# Mutating a minibinder against an HPr family phosphocarrier protein

The target is an HPr family phosphocarrier protein from Gilvimarinus.

Target sequence: MPQRTVTIVNRKGLHARSAAKLVALGKELPCKVEIHHCDKRADCTSMMALMMLAAGLGTEICVHAEGERAEDALNAVCQLIEAGFDELNEE

Starting binder sequence: SVRRLIRSFRRAARNYSRREKATILRRALLRLQRYIQRNPGFTLEEIIDLMDDASDAVREGLDEAAAQ

In silico complex, binder last:
Amino acid sequence: MPQRTVTIVNRKGLHARSAAKLVALGKELPCKVEIHHCDKRADCTSMMALMMLAAGLGTEICVHAEGERAEDALNAVCQLIEAGFDELNEE
Amino acid sequence: SVRRLIRSFRRAARNYSRREKATILRRALLRLQRYIQRNPGFTLEEIIDLMDDASDAVREGLDEAAAQ
């Protein structure tokens, strides 16, 4: 099962707008993707669960993908996170 | 109003510690969700902003509690 650790790089972290972007991406993926932080897990299509991770700037999170095209899904999700949810220019 | 509801999240959070943040945030988001369901007409953008406002209110209340 593919997994990769990434660090939150946008100032607001995994807040409602960034979580919404992750949900939109996850709904187009052919497999299940989960975000793990400490002892919490969040399906990448659940706004509530994602926000409850409380993953702020500098937080290391682990992304897990399982199923069809899991490596591609992992790459897509991690790229969005590493891009700071496209919020790095918004401050 | 929805603003009064969000302010209540800050007040309620003042009674808890930061380690309880996930529990308190879940309660606040569920209450906001119910309010939006009972009061249709919010756009997706407004709902996202309201969810961020709720999260900020919880954080602010928890910070106030920690500051004593």
């Amino acid at each position: 099962m593919p997994q990769r650790t990434v660090t939150i790089v946008n100032r607001k972290g995994l807040h409602a707008r960034s979580a919404a972007k992750l949900v939109a991406l996850g709904k187009e993926l052919p497999c299940k993707v989960e975000i793990h932080h400490c002892d919490k897990r969040a399906d990448c299509t659940s706004m509530m669960a994602l926000m409850m991770l409380a993953a702020g700037l500098g937080t290391e999170i682990c992304v897990h993908a399982e199923g069809e095209r899991a490596e591609d899904a992992l790459n897509a999700v991690c790229q969005l996170i590493e891009a700071g949810f496209d919020e790095l220019n918004e401050e | 109003s929805v603003r009064r509801l969000i302010r209540s999240f800050r007040r309620a959070a003042r009674n808890y510690s930061r380690r309880e943040k996930a529990t308190i945030l879940r309660r606040a988001l569920l209450r906001l969700q119910r309010y939006i369901q009972r009061n249709p007409g919010f756009t997706l953008e407004e709902i996202i902003d309201l969810m961020d406002d709720a999260s900020d209110a919880v954080r602010e209340g928890l910070d106030e509690a920690a500051a004593q």

Every structure and every effect on binding described here is computed rather than measured.

## D52F

Incorporating D52F is predicted to reduce affinity sharply. Asp52, in the binder's third helix, lies against target His15 and Ala16, hydrogen bonding to the histidine and to the alanine's backbone. Phenylalanine is bulkier and can form neither bond, which may be why the mutant cannot be placed reliably on the target. The starting design remains the reference, the best design so far.

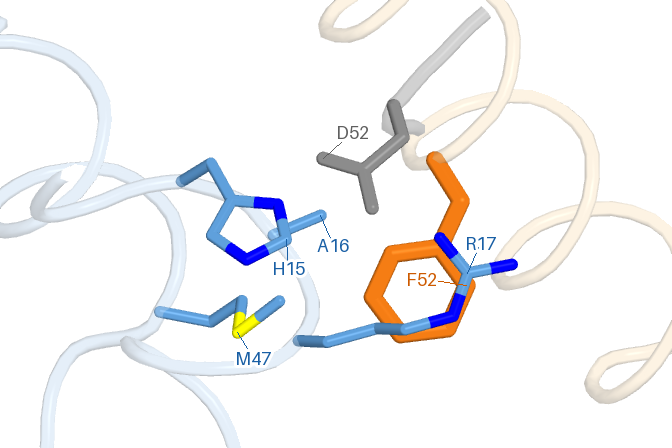
D52F beside target His15, Ala16, Arg17 and Met47, with the old side chain gray, the new one orange and target residues blue. Each close-up shows one of several predicted models, with close polar atoms joined by dashes; the text follows the consensus of the predictions, so the two can differ.

## D49P

Versus the reference, the D49P mutant is probably the weaker binder. Binder Asp49 forms a salt bridge with target Arg17, and with proline there no dependable complex emerges. Proline both removes the charge and tends to disrupt helices, so either effect could be responsible.

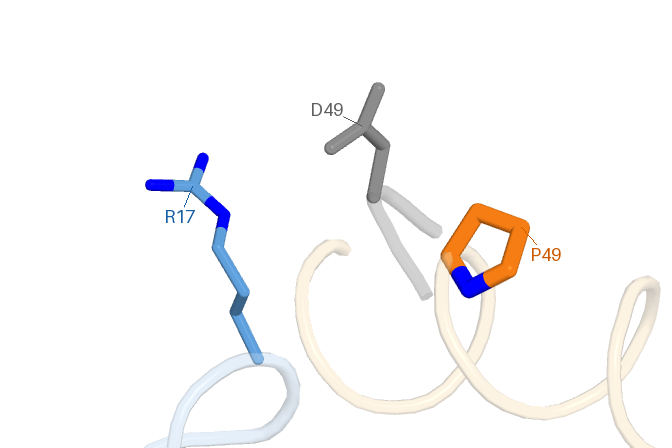
D49P shown with target Arg17.

## R26P

If R26P is engineered into this binder, the target is expected to find it a far looser partner. Arg26, in the binder's second helix, rests on target Met52, whereas the mutant has no well-defined binding mode. Losing the long side chain probably hurts, and proline may also distort the helix.

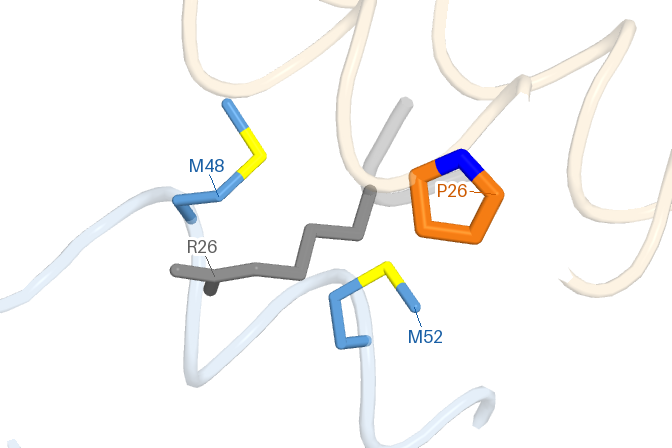
R26P shown with target Met48 and Met52.

## L25V

With L25V, predicted binding deteriorates versus the reference. Leu25, in the binder's second helix, only grazes target Met51 and Met52, yet valine leaves the binder's placement uncertain. Such light contacts explain little, though valine's shorter reach and lower helix preference may matter.

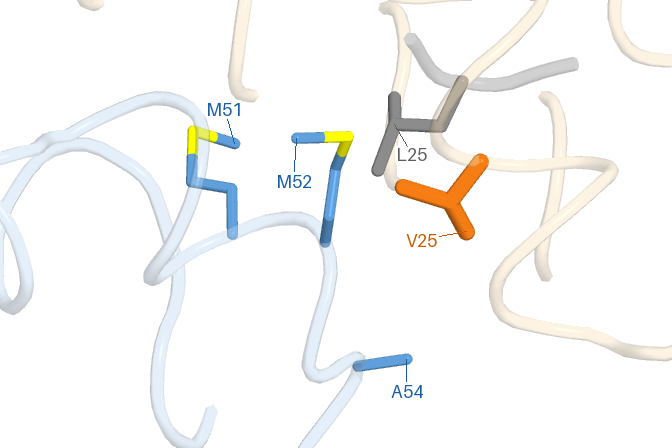
L25V near target Met51, Met52 and Ala54.

## L44R

When L44R is introduced into the reference, modelled binding improves. Leu44, in the binder's third helix, has no consistent contact with the target, and arginine merely brushes target Ala20, so the contacts do not account for the gain. L44R is carried forward in the new reference.

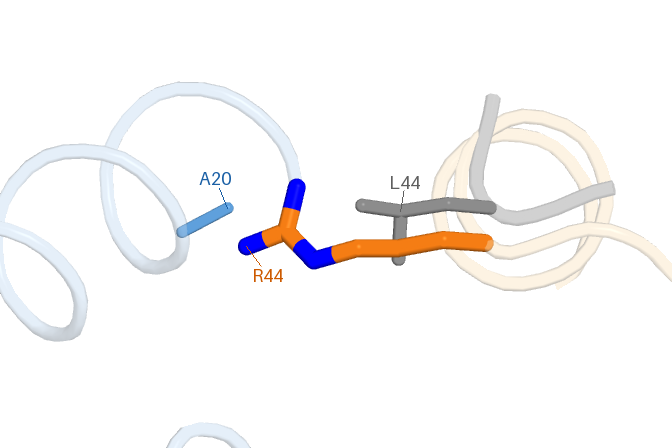
L44R shown with target Ala20.

## M51F

For M51F, the prediction is that binding is up by a large margin. In the third helix, the binder's Met51 lies against target Met47 and Met51, while phenylalanine meets target Met48 and Met51. A rigid aromatic ring plausibly fits well among these flexible, nonpolar side chains.

Elsewhere, binder Leu25 gains contact with target Ala54, binder Arg26 settles against target Lys40 despite their like charges, and binder Leu29 leaves target Met48. The reference now carries L44R and M51F.

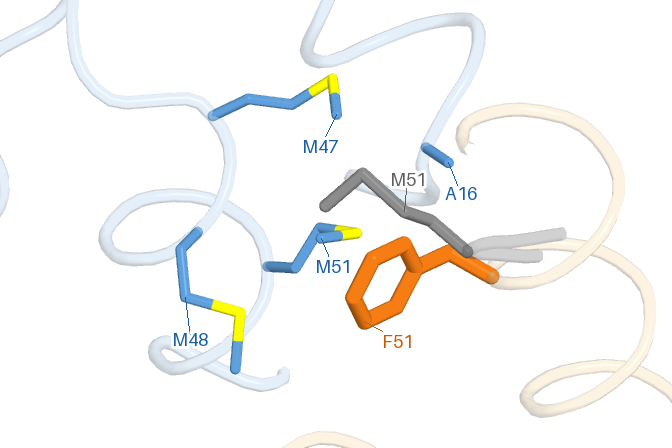
M51F among target Ala16, Met47, Met48 and Met51.

## S55M

Incorporating S55M is expected to leave affinity about the same. Ser55, in the binder's third helix, has no regular partner, whereas methionine reaches target His15 and Met51. The binder also adds packing on target Met47 and Met48, but its Leu25 and Arg26 let go of target Ala54 and Lys40. These changes may cancel, and the mutation is not kept.

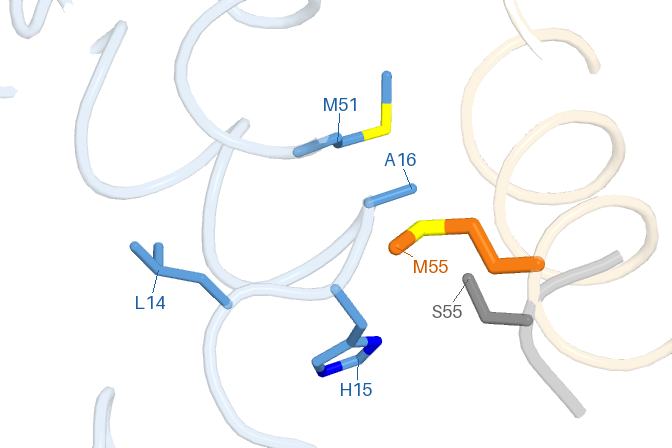
S55M near target Leu14, His15, Ala16 and Met51.

## I48E

Versus the reference, the I48E mutant is predicted to be much the weaker binder. Ile48, in the binder's third helix, nestles against target Ala16, Arg17, Ala20 and Met47. Glutamate only skims the first three, and the binder shifts position. Even with an arginine nearby, this patch seems to need nonpolar bulk.

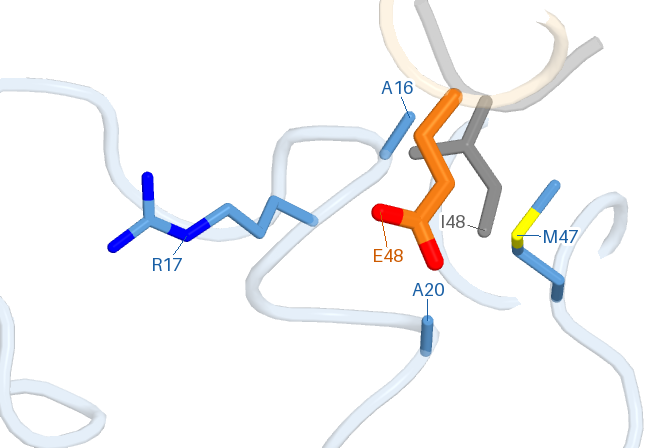
I48E among target Ala16, Arg17, Ala20 and Met47.

## E45N

If E45N is built into the reference, the target is predicted to find it a looser partner. Binder Glu45 forms a salt bridge with target Arg17, while asparagine makes no lasting contact. Binder Arg26 also loses its contact with target Lys40 and its hydrogen bond to the backbone of target Met52. The lost bridge need not be the cause, since asparagine is a poor helix former and may unsettle the third helix.

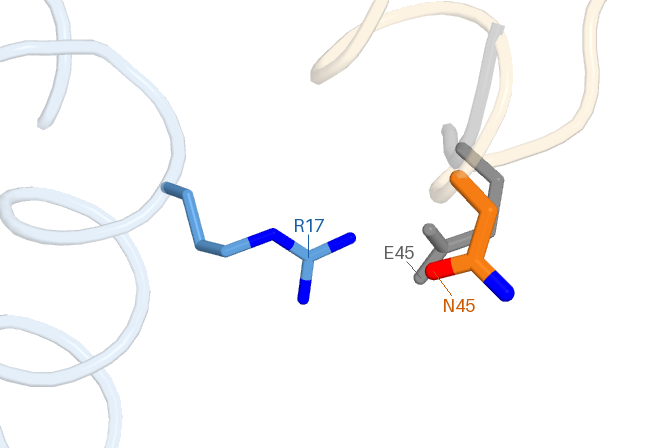
E45N shown with target Arg17.

## L25K

With L25K, computed binding deteriorates greatly. In the current reference, binder Leu25 sits against target Ala54. Lysine keeps no stable contact, and neighbouring binder Arg26 again loses target Lys40 and the backbone bond to target Met52. A leucine here may help seat this stretch of the second helix.

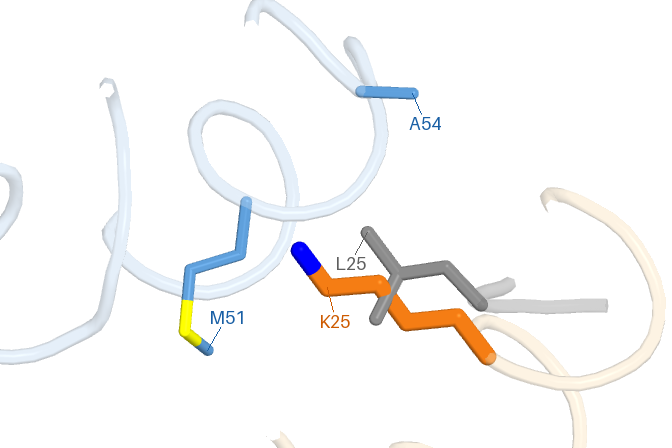
L25K near target Met51 and Ala54.

## F51Y

When F51Y is introduced into the reference, predicted binding is essentially unchanged. Like binder Phe51, tyrosine lies against target Met48 and Met51, and it also reaches target Met47. The shared aromatic ring appears to be what counts, with no clear benefit from the hydroxyl. The reference keeps phenylalanine.

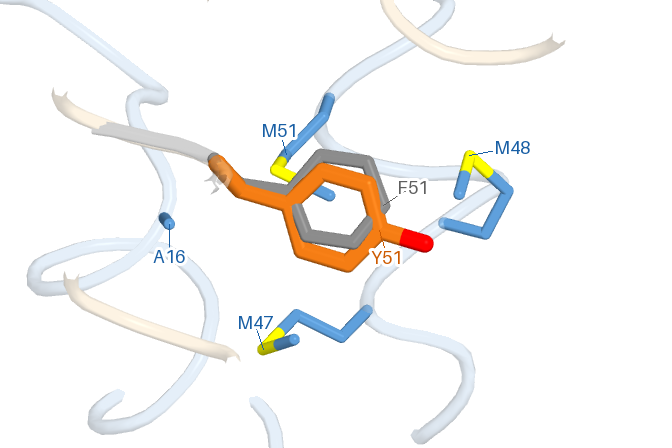
F51Y among target Ala16, Met47, Met48 and Met51.

## L30V

The prediction for L30V is that binding is down. Leu30, in the binder's second helix, presses on target Met48 and Met52, but valine retains only a glancing contact with Met48. The shorter side chain probably cannot span the gap to both methionines.

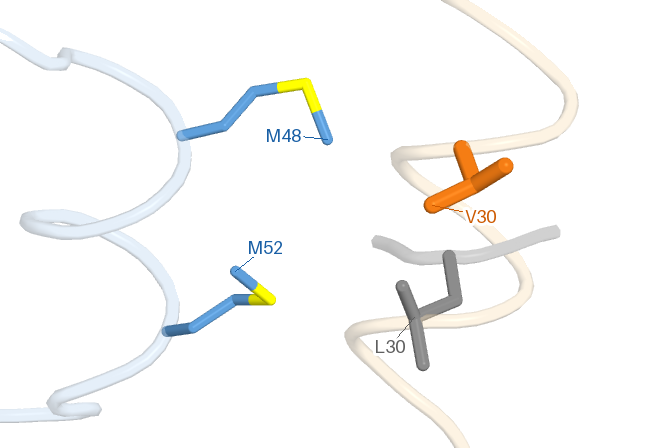
L30V shown with target Met48 and Met52.

## A22D

Incorporating A22D is predicted to reduce affinity. Ala22, in the binder's second helix, scarcely reaches target Ala54, while aspartate forms a salt bridge with target Lys40. However, binder Arg26 loses that lysine and binder Leu25 loses target Ala54. The new charge pair, even with added packing on target Met47 and Met48, apparently does not repay the rearrangement.

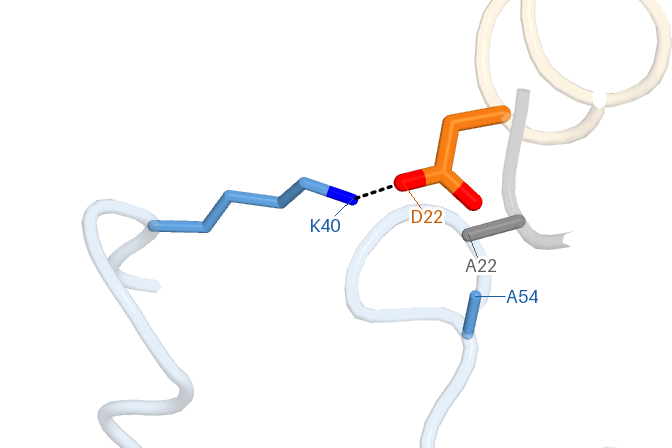
A22D near target Lys40 and Ala54.

## D52N

Versus the reference, the D52N mutant is expected to be a far weaker binder. Binder Asp52 now hydrogen bonds to target His15 and to the backbone of target Ala16 and Arg17. Asparagine is nearly the same size, yet yields no convincing complex. Together with D52F, this suggests a need for the carboxylate itself, which suits the backbone NH groups at the start of a target helix.

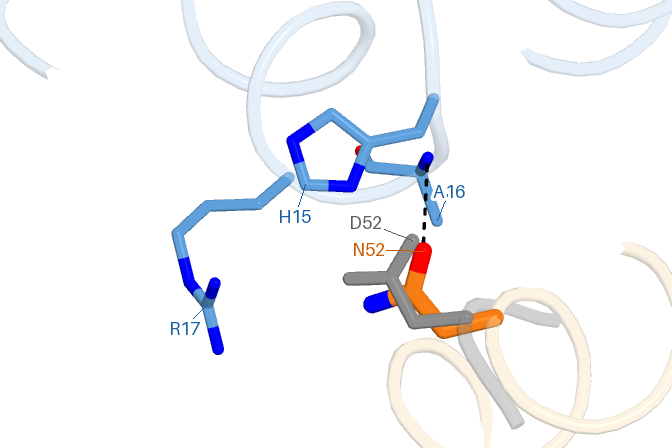
D52N beside target His15, Ala16 and Arg17.

## I48G

If I48G is engineered into the reference, the target is expected to find it a much looser partner. Glycine removes the side chain that covers target Ala16, Arg17, Ala20 and Met47, and the binder no longer has a clear position on the target. As with I48E, lost nonpolar packing is the likely cause, and glycine may loosen the helix too.

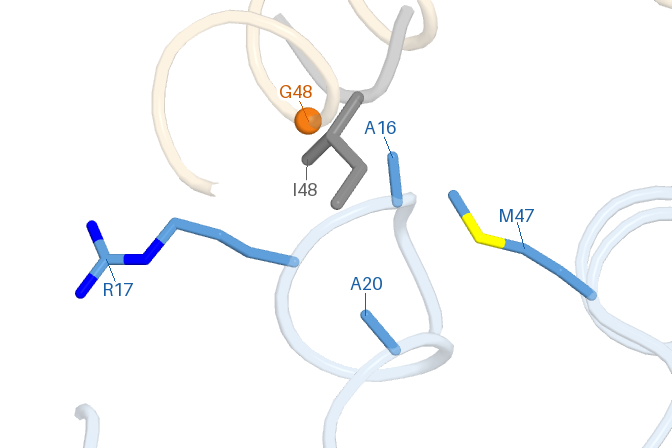
I48G among target Ala16, Arg17, Ala20 and Met47.

## R26E

With R26E, modelled binding deteriorates sharply. Binder Arg26 lies against target Lys40 and Met52 and hydrogen bonds to the latter's backbone. Glutamate removes the like-charge pairing but keeps only the packing on target Met52. Binder Leu29 and Leu30 lose that methionine, and binder Leu25 loses target Ala54. Arginine's reach and hydrogen bond donors seem to outweigh any repulsion.

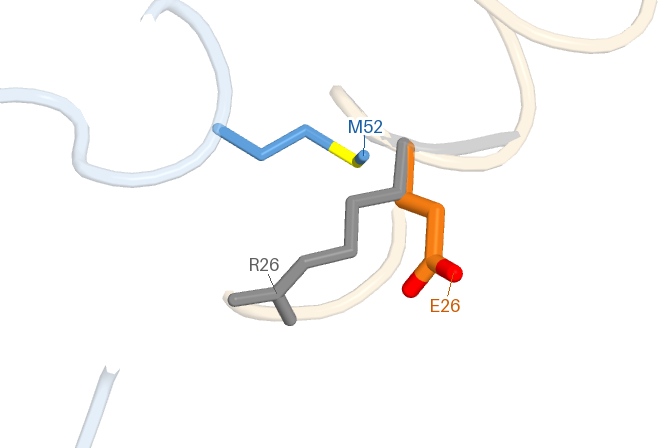
R26E beside target Met52, with the old binder laid onto the new pose.

## E45L

When E45L is introduced into the reference, predicted binding improves. Binder Glu45 gives up its salt bridge with target Arg17, and leucine makes no persistent contact in its place, so contacts do not explain the gain. Asparagine loses the same bridge and fares worse, which may reflect leucine's much greater preference for helices. E45L is kept.

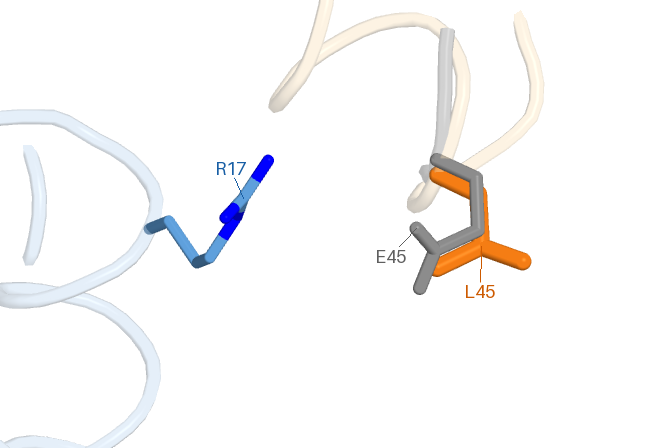
E45L shown with target Arg17.

## L44R, E45L and M51F together

The best design overall carries L44R, E45L and M51F. It is predicted to bind far better than the starting design, and its interface is modelled with confidence.

Final binder sequence: SVRRLIRSFRRAARNYSRREKATILRRALLRLQRYIQRNPGFTRLEIIDLFDDASDAVREGLDEAAAQ

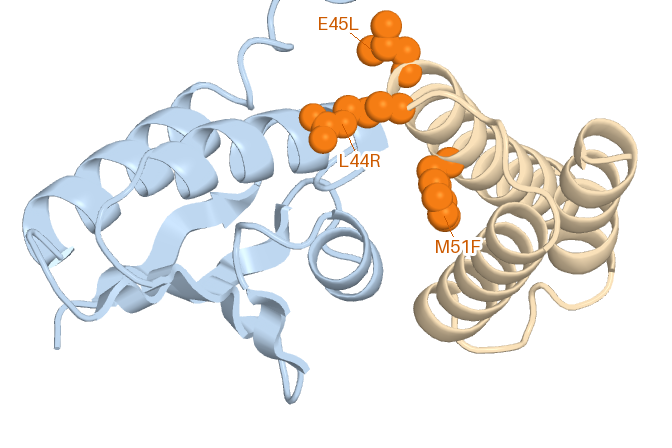
The whole final complex, with the target pale blue, the binder pale orange and the side chains changed by L44R, E45L and M51F as orange spheres.

## What this target wants from a binder

The predictions favor nonpolar side chains from two helices covering target Met47, Met48, Met51 and Met52, with a few precise polar contacts alongside. On the binder's third helix, they favor an aromatic ring at position 51, isoleucine's nonpolar bulk at 48, and aspartate at 52 to bond with target His15 and the adjoining backbone. Arginine at binder position 44 and leucine at 45 also help, for reasons the contacts leave open.

On the binder's second helix, they favor leucines at 25 and 30, and arginine at 26, which in the final design bonds to the backbone of target Met52 and Leu53. Binder Leu29 and Gln33 add packing on the methionines, and binder Asp56 forms a salt bridge with target Lys12, though no mutant tests these three.

In the binder, the predictions argue against proline at 26 or 49, asparagine at 45, shorter side chains at 25, 30 or 48, and charge at 25 or 48. They also disfavor acidic residues at 22 or 26, despite the nearby target Lys40, and even so close a substitute for binder Asp52 as asparagine.